The target is a ubiquitin-like domain-containing protein from Actinopterygii, the ray-finned fishes, and the sequence modeled here may be just one domain of it: MNKSGSDSRTLVSHGLQHGSQVMVLITQAQPFQVFLKNDKGQVHTYDVTREETVSSFKQKVFNKERVPLSQQRLIYNGRQMEDGGTLSQYNVGPESTIFLELRLRGG
The binder is a nanobody of 116 residues, and its starting sequence is: QVQLQESGGGLVQPGGSLRLSCAASGDISSFPLLGWYRQSPGKQRELVATITIEGSTYHVYSVKGRFTISRENAKNAWYLQMNSLKPEDTGVYYCHAVDRLLERSWGQGTQVTVSS

Residues are numbered sequentially along each chain. The site on the target is a strand surface lined by F32, Q33, F35, K37, V43, T45, D47 and T97, with Q30, P31, P94 and E95 in the loops beside it. It therefore offers greasy patches, polar side chains and two acids, D47 and E95. The starting nanobody meets it with all three CDRs. L33, V98 and L102 cover the target's F35, T50 hydrogen-bonds to Q33, Y58 rests on P31, and R104 forms a salt bridge with E95. Everything here, structures and binding effects alike, is computed; nobody has made or tested any of these binders.

Following T50H, in CDR2, this binder is predicted to bind the target less tightly. In the starting design, T50 hydrogen-bonds to the target's Q33. The model does not settle on a placement for H50, so its contacts cannot be read. One possible reason is size: histidine is much bulkier than threonine and may not fit here in this background. The starting design remains the reference.

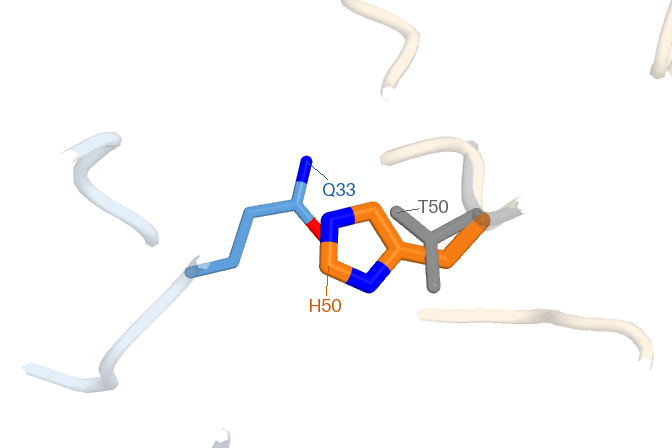
T50H, with the old side chain in gray, the new one in orange and the target's Q33 in blue, the variant laid onto the earlier design's pose. In every panel, a dashed line is a polar contact in that particular model; the text follows the consensus of the predictions, so the two can differ.

Applied to the reference, Y58F/V98A is predicted to disfavor binding strongly. Y58, in CDR2, sits against the target's P31, and V98, in CDR3, against F35. Neither replacement gets a reliable placement. The first change removes only a hydroxyl, while the second trims a greasy side chain facing a greasy residue; either loss could matter, and the pair does not separate them. The reference is unchanged.

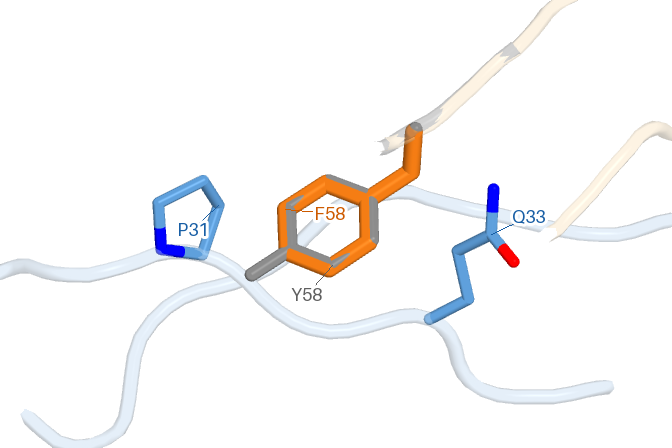
Y58F from the paired variant, laid onto the earlier design's pose, with the target's P31 and Q33.

What is modeled next is S29R/T57F, and it appears to enhance binding to the target by a large margin. Neither S29, in CDR1, nor T57, in CDR2, has a steady target contact beforehand. R29 still has none, whereas F57 lies loosely against S4, G5, Q30, P31 and Q33. Nearby, L47 and Y58 now pack on P94. The larger aromatic surface of F57 probably helps, though the two changes are never tested apart. Both are carried forward in the new reference.

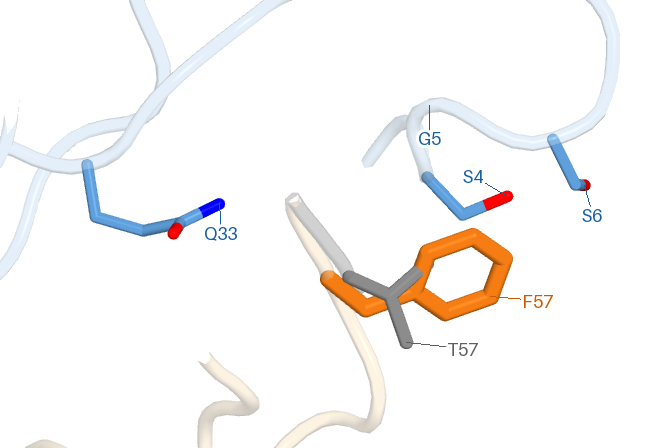
T57F from the paired variant, the old binder laid onto the new pose, with the target's S4, G5, S6 and Q33.

Taken alone, the Y58N variant may well bind the target far less tightly than the reference, by prediction. In the reference, Y58 packs on the target's Q30, F32 and P94. N58 instead packs on P31 and Q33 and hydrogen-bonds to D47, and the whole pose shifts. The new polar contact seemingly does not make up for the lost aromatic ring. Y58 is kept.

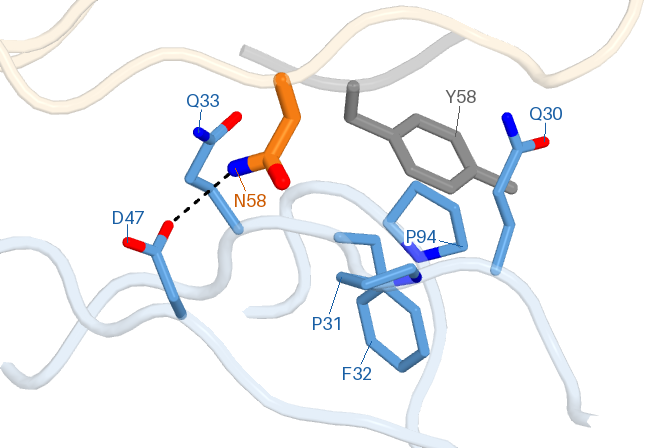
Y58N, with the target's Q30, P31, F32, Q33, D47 and P94.

The L33V/F57S variant looks, in the model, like a much worse binder than the reference. L33, in CDR1, packs on the target's Q33, F35 and E95; the shorter V33 keeps only F35. F57's loose spread of contacts shrinks to a light touch on Q33 from S57. Both changes remove bulk, which plausibly explains the drop, but their shares cannot be told apart. Neither is adopted.

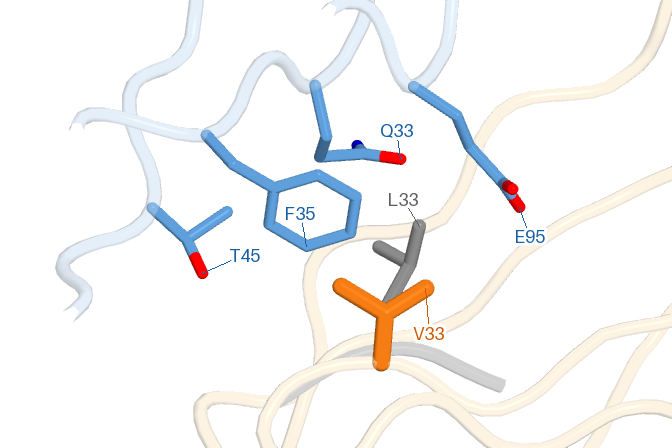
L33V from the paired variant, with the target's Q33, F35, T45 and E95.

Following F57A/R104K, this binder is expected to bind the target far less tightly. F57 brings its broad, loose contact in CDR2, and R104, in CDR3, its salt bridge with E95. The model places neither A57 nor K104 with confidence. Alanine gives up the aromatic surface, while lysine keeps the positive charge on a differently shaped side chain, so the fault could lie with either or both. The reference stands.

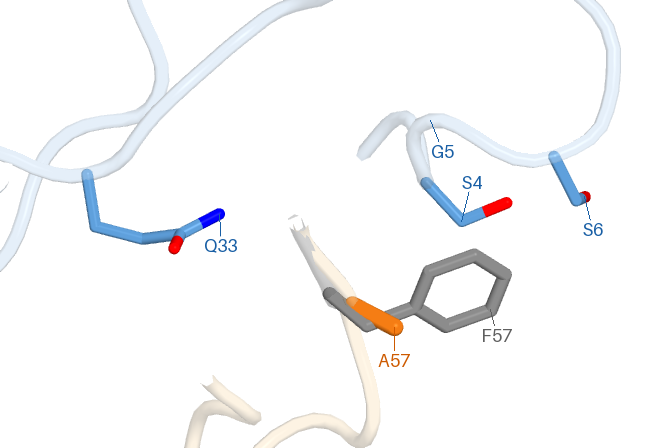
F57A from the paired variant, laid onto the earlier design's pose, with the target's S4, G5, S6 and Q33.

Applied to the reference, Y58R is predicted to disfavor binding. R58 packs on P31 and gains a salt bridge with the target's D47, but the tyrosine's contacts with Q30, F32 and P94 go. Around it, L33 and T52 let go of Q33 and L47 leaves P94, while P32 picks up F35, V43 and T45. As with N58, reaching D47 appears to be worth less than keeping the aromatic ring. Y58 stays.

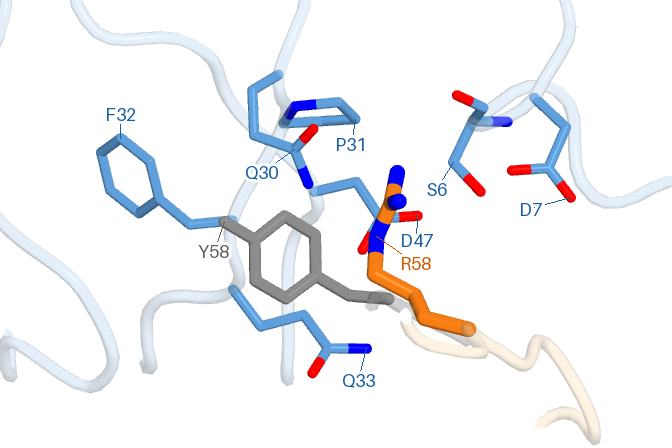
Y58R, with the target's S6, D7, Q30, P31, F32, Q33 and D47.

What is modeled in this case is L33D, and it appears to impair binding to the target severely. L33 sits among Q33, F35 and E95. No trustworthy placement emerges for D33, but the chemistry suggests a reason: the change puts a negative charge beside the target's own acid, E95, and next to greasy F35. The reference keeps its leucine.

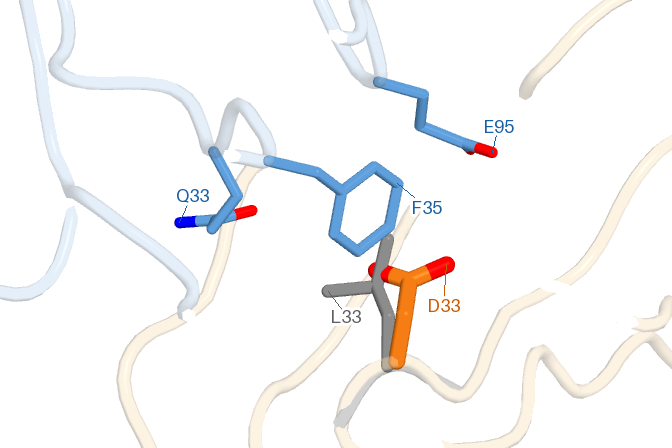
L33D, laid onto the earlier design's pose, with the target's Q33, F35 and E95.

Taken alone, the S56Q variant may well bind the target far less tightly than the reference, according to the model. S56, in CDR2, hydrogen-bonds to the target's D47. Q56 makes only slight contact with D47 and Q33, and the hydrogen bond is gone. Glutamine can also hydrogen-bond, so its greater length is the likelier problem. S56 is retained.

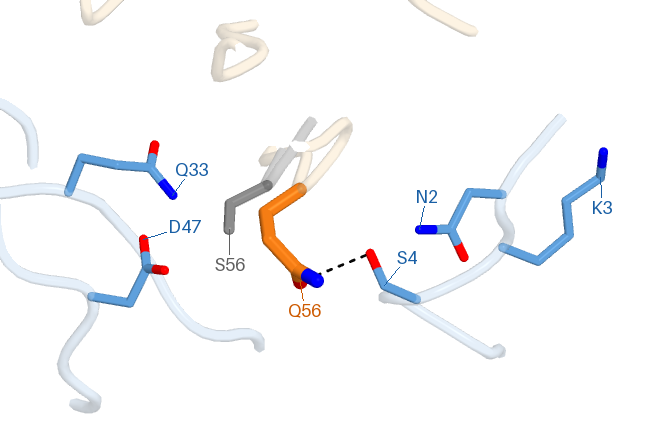
S56Q, with the target's N2, K3, S4, Q33 and D47.

The R104Q variant looks, by prediction, like a much worse binder than the reference. R104 holds the salt bridge with the target's E95. Glutamine is polar but uncharged, so it cannot form one, and the model finds no dependable position for it. Since this is the only change, the loss can be assigned to this position. R104 remains.

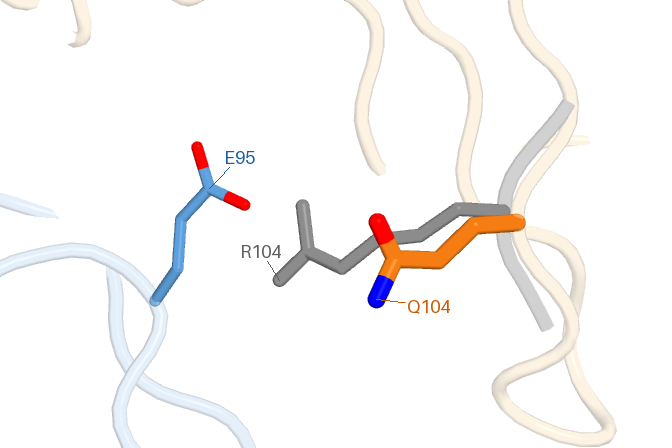
R104Q, laid onto the earlier design's pose, with the target's E95.

Following G55S/R104L, this binder is predicted to bind the target far less tightly. G55, in CDR2, only grazes the target's S4, while R104 pairs with E95. Neither S55 nor L104 is placed reliably. Leucine brings no charge to meet E95, which is probably a large part of the trouble, though a contribution from S55 cannot be excluded. Nothing is carried forward.

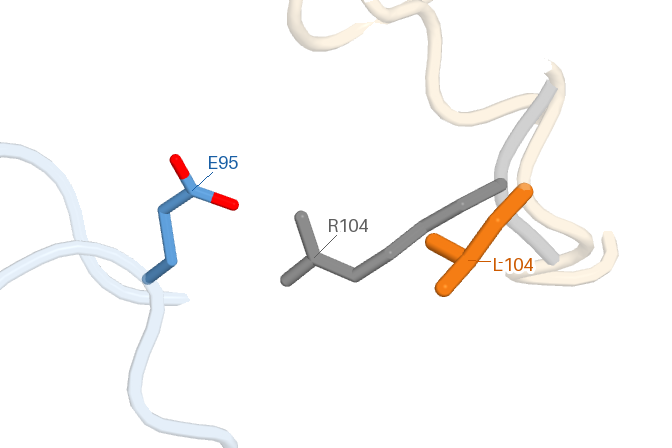
R104L from the paired variant, laid onto the earlier design's pose, with the target's E95.

Applied to the reference, L102V/R104K is expected to disfavor binding strongly. L102, in CDR3, packs on the target's F35, V43 and T97; V102 moves to K37, T97 and F99. K104 hydrogen-bonds to the backbone of E95 but no longer makes the salt bridge. The pose shifts, and contacts with P94 and Q30 elsewhere disappear. Weaker pairing with E95 and a smaller greasy side chain may both contribute. The reference holds.

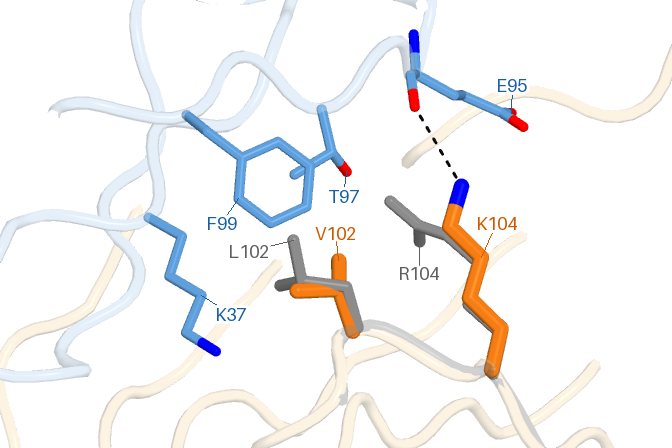
L102V/R104K, the old binder laid onto the new pose, with the target's K37, E95, T97 and F99.

What is modeled here is R100F/L102I, and it appears to impair binding to the target. Both residues are in CDR3. F100 touches V43 as lightly as R100 does, and I102 packs on the same F35, V43 and T97 as L102. The contacts therefore do not explain the result. Both original residues stay.

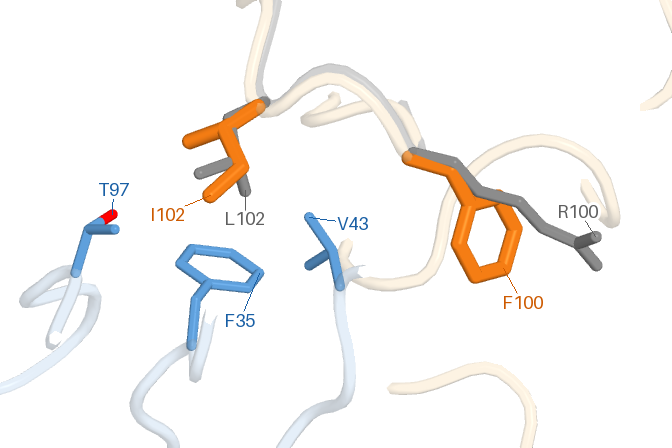
R100F/L102I, with the target's F35, V43 and T97.

Taken alone, the T50H variant may well bind the target more tightly than the reference, in the model's estimate. This is the change tried first on the starting design, now made alongside R29 and F57. T50 hydrogen-bonds to Q33 only; H50 packs on and hydrogen-bonds to both Q33 and E95. A larger side chain with more polar reach plausibly helps, but why the background reverses the outcome is unclear. H50 joins the reference.

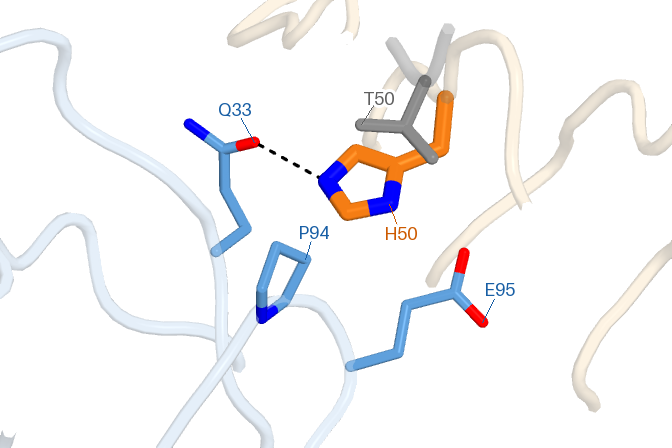
T50H, with the target's Q33, P94 and E95.

The L33M/R100Y variant looks, by prediction, like a better binder than the reference. M33 packs on Q33 as well as on the F35 and E95 that L33 already covers, while Y100 still only brushes V43. The longer, greasy methionine is a reasonable explanation, but Y100 may contribute. Both changes enter the reference.

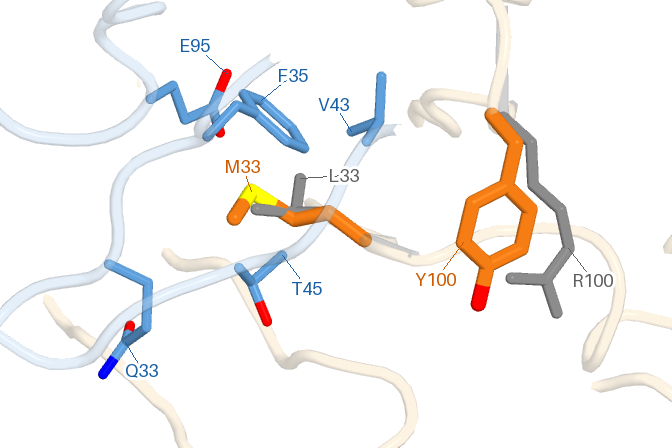
L33M/R100Y, the old binder laid onto the new pose, with the target's Q33, F35, V43, T45 and E95.

Following M33Q/E54L, this binder is predicted to bind the target far less tightly. M33 covers Q33, F35 and E95, and E54, in CDR2, hydrogen-bonds to the target's T45. Neither new side chain is placed with confidence. Glutamine is a poorer match for greasy F35, and leucine's side chain cannot hydrogen-bond to T45; the two effects remain entangled. The reference is kept.

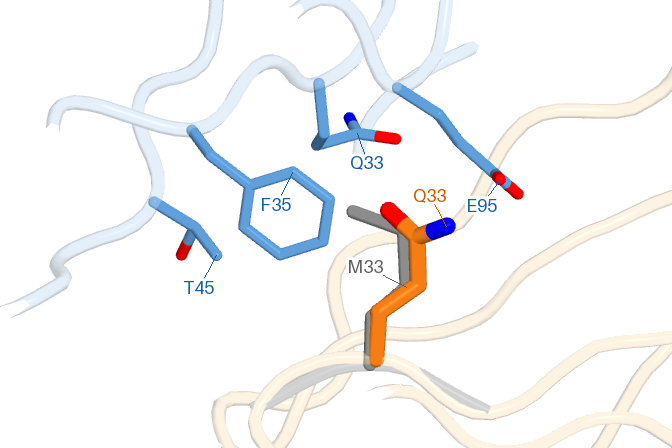
M33Q from the paired variant, laid onto the earlier design's pose, with the target's Q33, F35, T45 and E95.

The best design overall is thus the one carrying S29R, L33M, T50H, T57F and R100Y, predicted to bind far better than the start: QVQLQESGGGLVQPGGSLRLSCAASGDIRSFPMLGWYRQSPGKQRELVAHITIEGSFYHVYSVKGRFTISRENAKNAWYLQMNSLKPEDTGVYYCHAVDYLLERSWGQGTQVTVSS

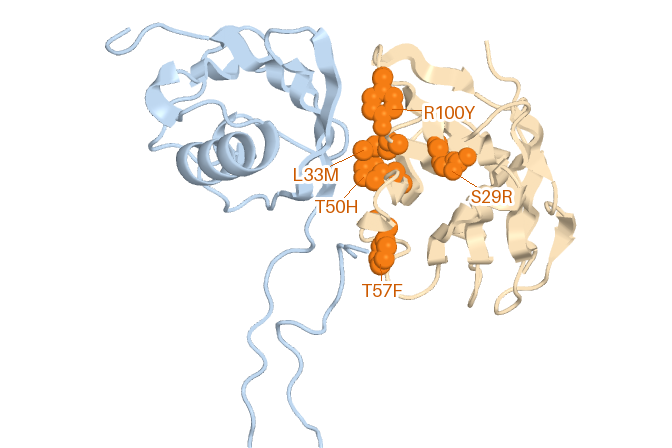
The whole final complex, target pale blue and binder pale orange, with the side chains that differ from the start as orange spheres.

For this target, the predictions favor a binder that pairs a positive charge with E95 and covers the neighboring greasy surface. Position 104 wants arginine: glutamine alone fails badly, and lysine and leucine fail in company with other changes. Position 58 wants tyrosine against Q30, F32 and P94; asparagine and arginine reach D47 but lose out, and phenylalanine fails only alongside V98A. Position 33 wants a long, greasy side chain over F35. Aspartate there is clearly poor, valine and glutamine are doubtful because they came with other changes, and methionine's benefit is shared with Y100.

Position 56 favors a small serine that hydrogen-bonds to D47. Position 50 favors histidine reaching Q33 and E95, but only in the background with R29 and F57. An aromatic at 57 looks useful, since both smaller replacements accompany large losses, though never alone. Leucine at 102, valine at 98 and glutamate at 54 are sensible to keep, on less certain evidence. Above all, avoid putting negative charge near E95, or trading Y58's ring for a polar contact with D47.